Q: The target is the bacterial hydrogenase maturation factor HypA: MHEMGIAQQLVTIALDAIPDDIENPRVEKMNLRIGKLAAVVAHSLSFCLEVITRNTPLEGAELIIDEVPVCLHCESCNHEWQTDTPAFGCPACKNGQVTMISGREIEISSIELADDQTIEK

The starting nanobody, numbered sequentially along its chain, is: EVQLVESGGGVVQPGGSLRLSCAASGFTFSSYPMYWYRQAAGIERELIASIDKNGRIYYVDSVKGRFTISRDNSENTMYLQMNSLRAEDTGLYYCATWNYSKKRQPLVWGQGTLVTVSS

Structure prediction before any mutation:
């Protein structure tokens, strides 16, 4: 259910990526950015997308997932680092407000049209 | 090429209002869907509003009723009117659209405009 709502939003946005002037468009690939700590199961999202995209130009499109690592930033010393889990403090200065700058993304970055697509005048 | 420039950000007290602008160039603005994204400190960028070429509008629940997206095709500009601002609305606000081409259609963003809601 959580993945179904996400999939519906992604499909709505992805359909906008198709130029109006392509006759009978077919999408070959959907490129997604999914953060390592995003609250989604990739297999479940994939299944939901397969169901929702039926009878649309997105049907059969390959789902390309770019897993985005967790990156943290120290507000005190500007140190940046990657981790598998959130850190309690900055490893360089030990004191400082740590913020997450990546790792929870759920977004579409691009689509790719099938190679045999022709743009009409 | 698609170019997007946000403006109108600033510092405002809770309950206040701001109007953001997204100036667009390098494409036929009236034929493109437009999006507002927001990125709070330490959080990923999130879609908050969209408006398509026909004027169809979408808002996420957290801004619905407080924010109004609009577009002026004669000025090649999209707007976000933000009312009843809260501390949690603080962040960088980006406009976005598709860069339509022959095969790959990437989503592209402007550089962002900072909104600070301080109590």
């Amino acid at each position: 259910m959580h993945e179904m709502g996400i999939a519906q939003q992604l499909v709505t946005i992805a359909l906008d990526a198709i130029p109006d002037d392509i006759e009978n468009p077919r999408v070959e690939k959907m490129n997604l950015r999914i953060g390592k700590l995003a609250a989604v199961v990739a297999h479940s999202l994939s299944f939901c997308l397969e169901v929702i995209t039926r009878n649309t130009p997105l049907e059969g499109a390959e789902l390309i997932i770019d897993e985005v690592p967790v990156c943290l930033h120290c507000e005190s010393c500007n140190h940046e680092w990657q981790t598998d889990t959130p850190a309690f403090g900055c490893p360089a200065c030990k004191n400082g407000q740590v913020t997450m700058i990546s790792g929870r993304e759920i977004e579409i970055s691009s689509i790719e049209l099938a190679d045999d697509q022709t743009i009409e005048k | 090429e698609v170019q997007l420039v946000e403006s109108g950000g600033g510092v405002v007290q809770p309950g206040g209002s701001l109007r953001l602008s997204c100036a667009a160039s390098g494409f036929t603005f009236s034929s493109y869907p437009m999006y507002w994204y927001r990125q709070a400190a330490g959080i990923e960028r999130e879609l908050i509003a969209s408006i398509d070429k026909n004027g169809r509008i979408y808002y996420v629940d957290s801004v619905k009723g407080r924010f109004t997206i609009s577009r002026d095709n004669s000025e090649n500009t999209m707007y976000l009117q933000m009312n009843s601002l809260r501390a949690e609305d603080t962040g960088l606000y980006y406009c976005a659209t598709w860069n339509y081409s022959k095969k790959r259609q990437p989503l592209v963003w402007g550089q962002g405009t900072l909104v600070t809601v301080s109590s």

A: The structures and binding effects here may be plausible, but all are computed rather than measured.

Q: What does Tyr100→Asn do in the binder's CDR3?

A: It is predicted to destabilize the complex, so the starting design remains the parent, the best so far. Tyrosine hydrogen-bonds to the backbone of target Asp16 and lies against Ala17 and Pro19. Asparagine only grazes target Pro19 and Ile119, and is probably too short to stand in for the ring.

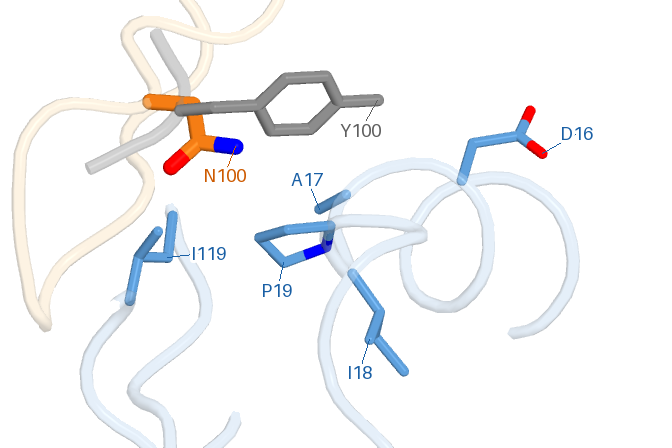
Tyr100→Asn, with the old side chain gray, the new one orange and target residues, including Asp16, Ala17 and Pro19, blue. Here and below, any dashes link polar atoms that lie close in one sampled model; some don't hold up in repeat predictions, and the text doesn't count them.

Q: And Arg104→Lys, further along that loop?

A: This replacement is predicted to be tolerated, with no real gain, and the parent stays. Lysine still touches target Ser110 and Glu112 but lacks arginine's hydrogen bond to the former and salt bridge to the latter, which suggests that neither is essential.

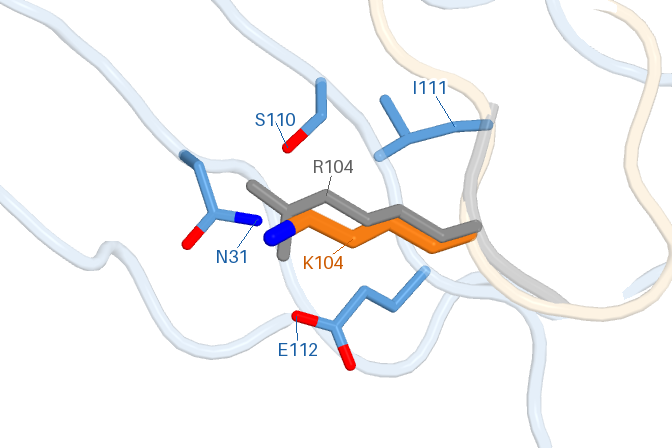
Arg104→Lys beside target Ser110 and Glu112.

Q: How does Trp98→His/Tyr100→Met fare in CDR3?

A: It is computed to be highly unfavorable and is dropped. The parent's Trp98 covers target Ile13, Asp16, Ala17 and Ile108, and Tyr100 extends that cover to Pro19. The variant has no reliable placement on HypA. Losing aromatic bulk over this largely nonpolar patch is a likely cause, though the two effects cannot be separated.

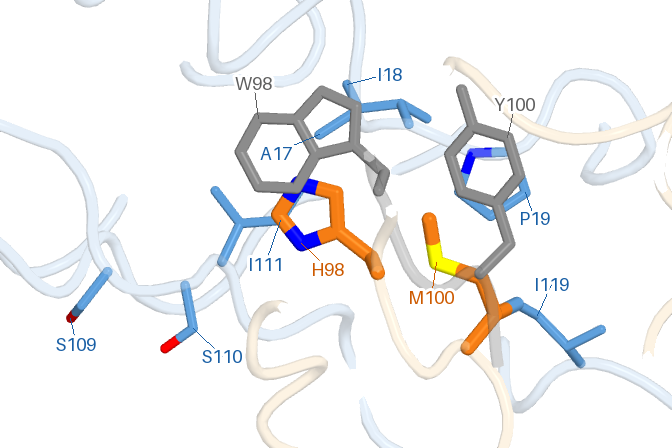
Trp98→His/Tyr100→Met near target Ala17, Pro19 and Ile111.

Q: What about Tyr35→Met/Arg104→Ile, spanning CDR1 and CDR3?

A: The pair is expected to reduce affinity sharply, so the parent stands. The binding geometry becomes uncertain. Methionine lacks the hydroxyl that Tyr35 offers target Asp16, and isoleucine cannot reproduce arginine's polar contacts with target Ser110 and Glu112. Either loss could contribute.

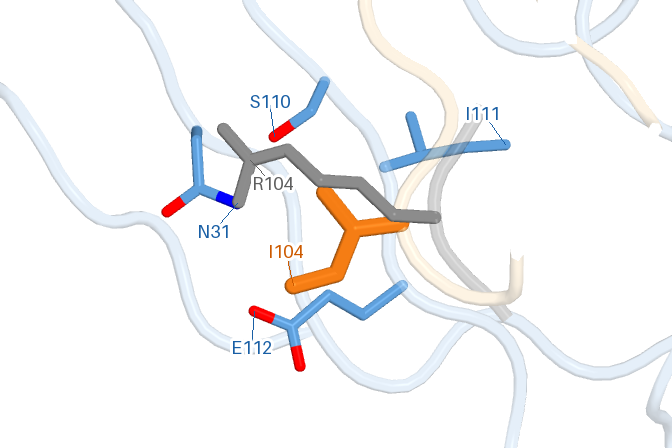
Arg104→Ile beside target Ser110 and Glu112.

Q: What comes of Pro33→His/Lys53→Asn, in CDR1 and CDR2?

A: This step is predicted to be very damaging and is not kept. In the parent, Pro33 rests against target Asp16 and Lys53 forms a salt bridge with target Asp20. No dependable complex emerges, perhaps because histidine crowds one aspartate or neutral asparagine leaves the other without a charged partner.

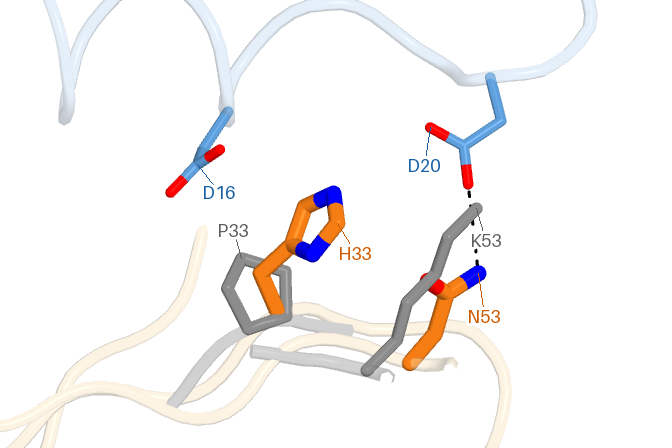
Pro33→His/Lys53→Asn with target Asp16 and Asp20.

Q: And Tyr35→Leu/Lys103→Thr, in CDR1 and CDR3?

A: Together they are predicted to destabilize the complex greatly, and both are discarded. With no trustworthy pose, the reason is an inference: leucine cannot hydrogen-bond to target Asp16, and threonine cannot replace the salt bridge from Lys103 to target Asp115.

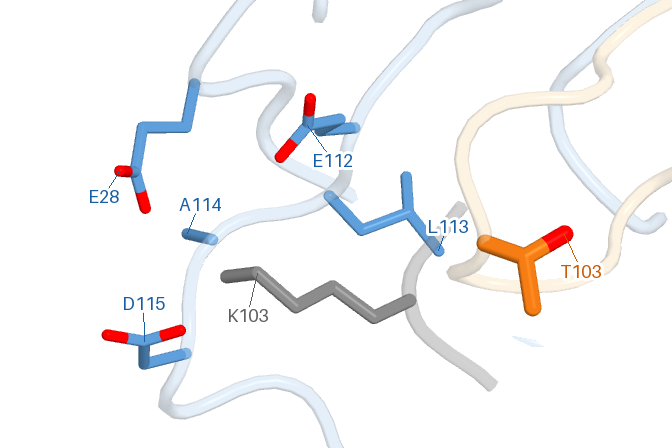
Lys103→Thr, overlaid on the parent's pose, near target Leu113 and Asp115.

Q: What does Tyr35→Lys do alone?

A: A large drop in affinity is expected, and the parent is retained. Lysine might seem a natural partner for target Asp16, yet the variant finds no convincing binding mode. As in the pairs containing methionine or leucine here, tyrosine's hydrogen bond is removed, and a rigid ring holding the hydroxyl in place may be what matters.

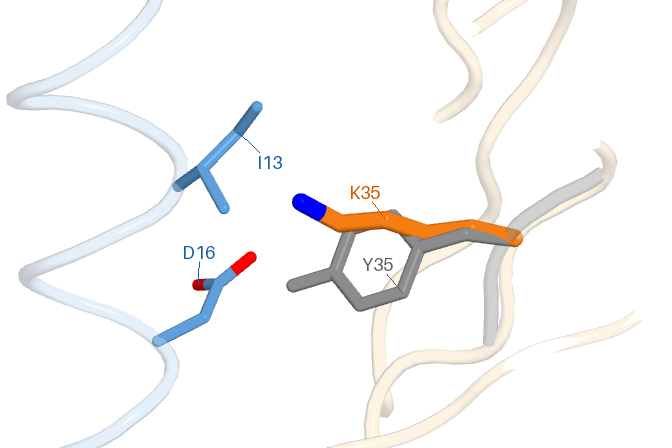
Tyr35→Lys, overlaid on the parent's pose, near target Ile13 and Asp16.

Q: How about Leu107→Asn, toward the end of CDR3?

A: It is computed to be strongly unfavorable and is set aside. Leu107 pairs with target Ser109 through the backbone, which asparagine could also do, so that contact does not explain why the variant cannot be reliably placed. Leucine may help support the loop's shape.

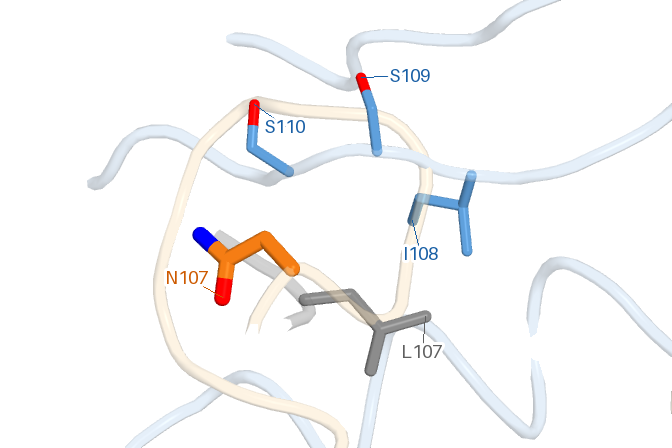
Leu107→Asn, overlaid on the parent's pose, beside target Ile108, Ser109 and Ser110.

Q: What happens with Arg104→His?

A: It is expected to enhance affinity, and this variant becomes the parent. Histidine gives up the contacts with target Ser110 and exchanges the salt bridge to Glu112 for a hydrogen bond, while still lying against it. A compact polar ring apparently serves well here without a full positive charge.

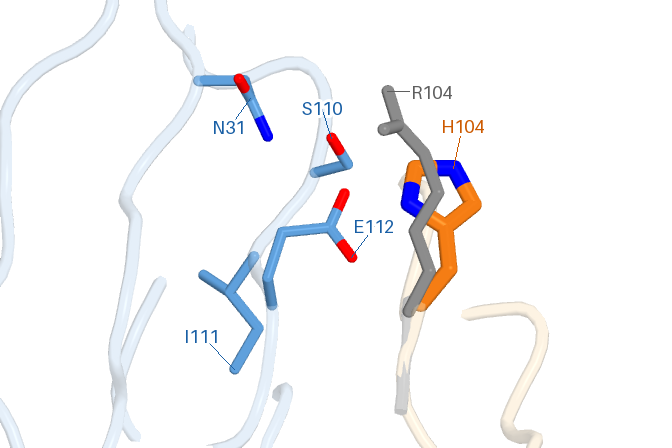
Arg104→His beside target Ser110 and Glu112.

Q: And its neighbor, Gln105→Trp?

A: That is predicted to be damaging, so glutamine stays. Tryptophan keeps the backbone bond to target Ile111 and the packing against Pro19, Ile111 and Leu113, and also reaches Ile18, Ile22 and Ile119. However, binder Pro33 and Tyr35 lose their hold on target Asp16. The bulky ring may shift the binder, costing more than the added packing repays.

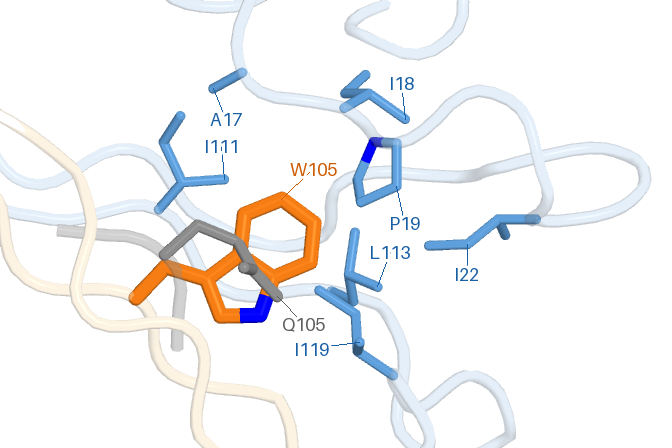
Gln105→Trp among target Ile18, Pro19, Ile22, Ile111, Leu113 and Ile119.

Q: What does Lys103→Asn/His104→Arg/Gln105→Ala do to this stretch?

A: It is predicted to stabilize the complex, and all three replacements pass into the new parent. Asn103 keeps the backbone pairing with target Leu113, adds packing and another hydrogen bond there, and hydrogen-bonds to Asp115 in place of the salt bridge. Arg104 regains its salt bridge to target Glu112, while Ala105 retains only the backbone bond to Ile111.

Elsewhere, binder Tyr100 moves its hydrogen bond from the backbone of target Asp16 to that of Ala17 and meets Ile119, and binder Tyr32 reaches target Lys121. Some packing against target Asp16 is lost. The target's tail may settle closer, but no single replacement can take the credit.

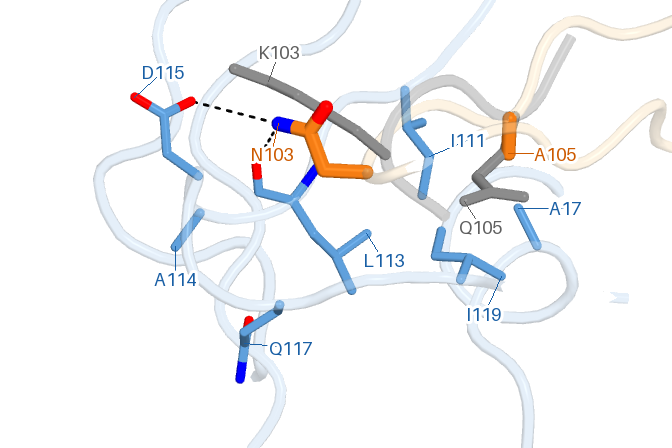
Lys103→Asn/Gln105→Ala near target Ile111, Leu113 and Asp115.

Q: How does Lys53→Phe/Trp98→Phe/Leu107→Ser turn out, across CDR2 and CDR3?

A: It is predicted to be severely damaging, leaving the parent in place. No credible pose remains. The step removes the charge facing target Asp20, shrinks the ring over target Ile13, Ala17 and Ile108, and again makes binder position 107 polar. Any of these could be responsible.

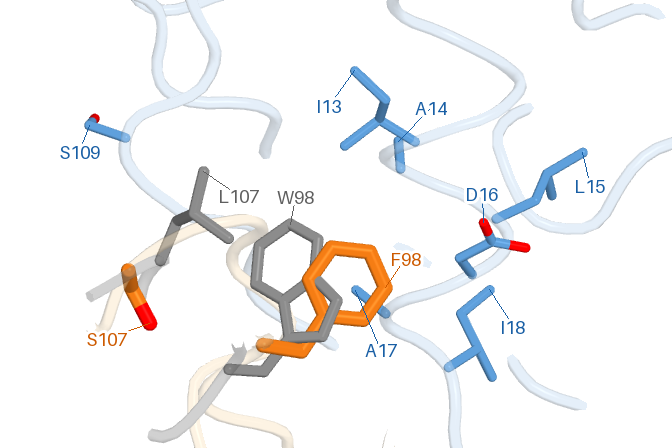
Trp98→Phe/Leu107→Ser, overlaid on the parent's pose, near target Ile13, Ala17 and Ser109.

Q: What of Arg104→Glu/Ala105→Pro?

A: Affinity is expected to fall steeply, and neither is kept. The variant's placement is unresolved, but chemistry suggests reasons. Glutamate would face the like charge of target Glu112, and proline lacks the amide hydrogen that backbone pairing with target Ile111 may need.

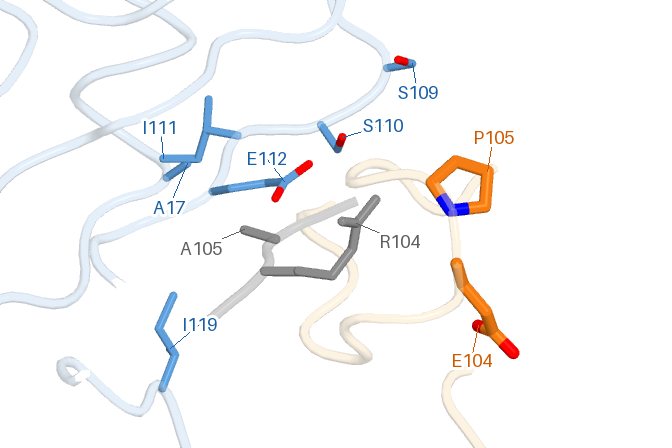
Arg104→Glu/Ala105→Pro, overlaid on the parent's pose, beside target Ile111 and Glu112.

Q: And Tyr32→Gln/Lys102→Val/Arg104→Lys, in CDR1 and CDR3?

A: The combination is computed to be about neutral, so the parent is unchanged. Gln32 lets go of target Lys121, Lys104 touches target Glu112 without a salt bridge, and binder Lys53 loses its packing against target Asp20. Val102 preserves the backbone bond to target Ile119, which may matter more than the side chain there.

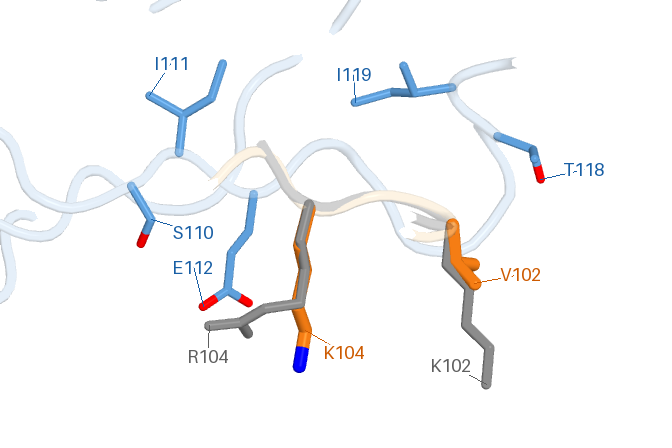
Lys102→Val/Arg104→Lys near target Glu112 and Ile119.

Q: What follows from Asn103→Met/Ala105→Thr?

A: This pair is predicted to destabilize the complex markedly and is rejected. Methionine touches target Leu113 and Asp115 but loses all of asparagine's hydrogen bonds to them. Threonine keeps the bond to target Ile111 and adds contact with Ala17. Binder Tyr32 and Tyr100 also release target Lys121 and Ile119, suggesting a looser hold on the tail.

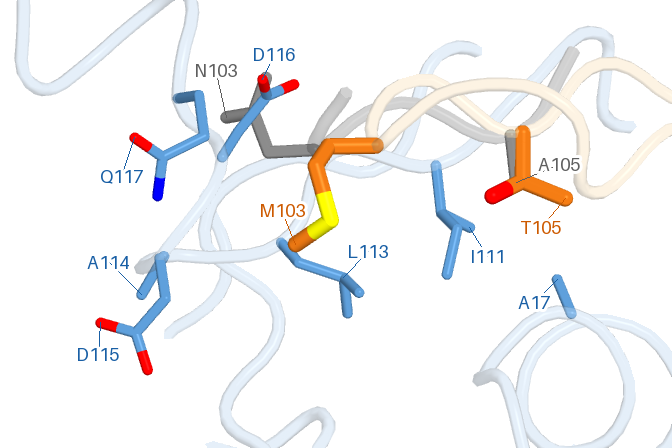
Asn103→Met/Ala105→Thr near target Ala17, Ile111, Leu113 and Asp115.

Q: How about Lys102→Thr/Asn103→Ser?

A: It is computed to be very unfavorable, and the parent carries on. These positions normally pair with the backbones of target Ile119 and Leu113, but the variant has no well-defined pose. Since valine is tolerated at 102, suspicion falls on serine being too short to mimic asparagine, although this step does not isolate it.

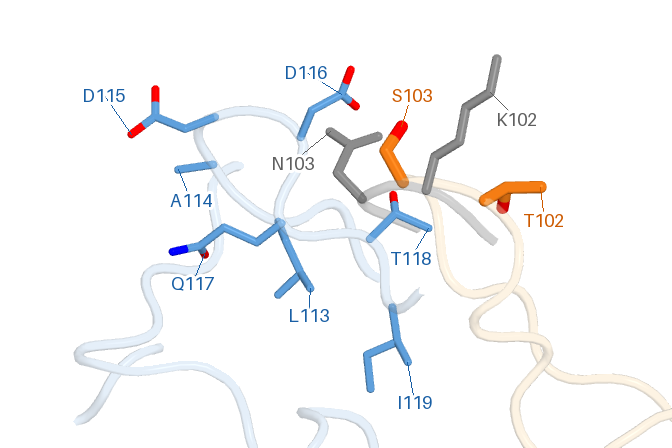
Lys102→Thr/Asn103→Ser near target Leu113, Asp115 and Ile119.

Q: What does Tyr58→His/Pro106→Asn do, in CDR2 and CDR3?

A: It is predicted to be advantageous and becomes the parent. Tyr58 only brushes target Gln9, and histidine makes no lasting contact. Asn106 settles against target Ser110, which proline merely skims. Binder Arg104 also gains contact with Ser110, and binder Lys102 adds a backbone hydrogen bond to target Glu120. Removing proline may let the loop fit better, despite binder Arg45 nearing the like-charged target Arg33, but neither replacement is tested alone.

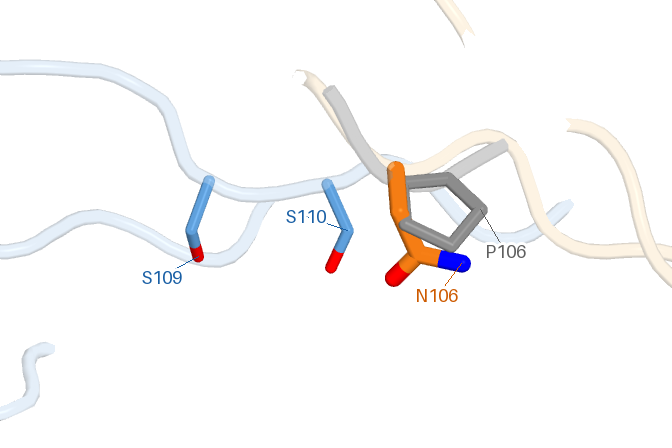
Pro106→Asn beside target Ser109 and Ser110.

Q: Which design ranks highest overall?

A: This latest parent, which is expected to enhance affinity greatly over the start. It carries Tyr58→His/Lys103→Asn/Gln105→Ala/Pro106→Asn: EVQLVESGGGVVQPGGSLRLSCAASGFTFSSYPMYWYRQAAGIERELIASIDKNGRIHYVDSVKGRFTISRDNSENTMYLQMNSLRAEDTGLYYCATWNYSKNRANLVWGQGTLVTVSS

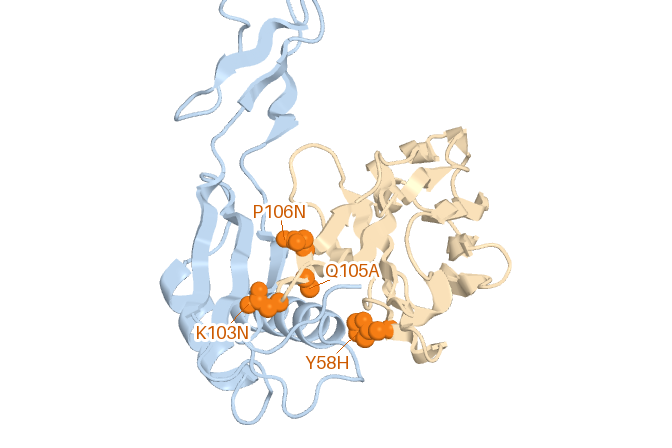
The final complex, with HypA pale blue, the binder pale orange and side chains that differ from the start as orange spheres.

Q: So what does HypA want from a binder?

A: The predictions favor a CDR3 whose backbone, at positions 107, 105, 103 and 102, pairs with target Ser109, Ile111, Leu113 and Ile119. They also favor large aromatics, Trp98 and Tyr100, over the target's nonpolar patch around Ile13, Ala17 and Pro19, with Tyr35 hydrogen-bonding to target Asp16 and Lys53 facing target Asp20.

Within the loop, the preferred combination has a hydrogen-bonding asparagine at 103, a small alanine at 105, asparagine at 106 and a nonpolar leucine at 107. Position 104 accepts arginine, lysine or histidine opposite target Glu112.

The predictions argue against replacing Tyr35, shrinking the CDR3 aromatics, making 107 polar or putting tryptophan at 105. A negative charge at 104, proline at 105, and methionine or serine at 103 also look risky, though that evidence comes only from combined replacements.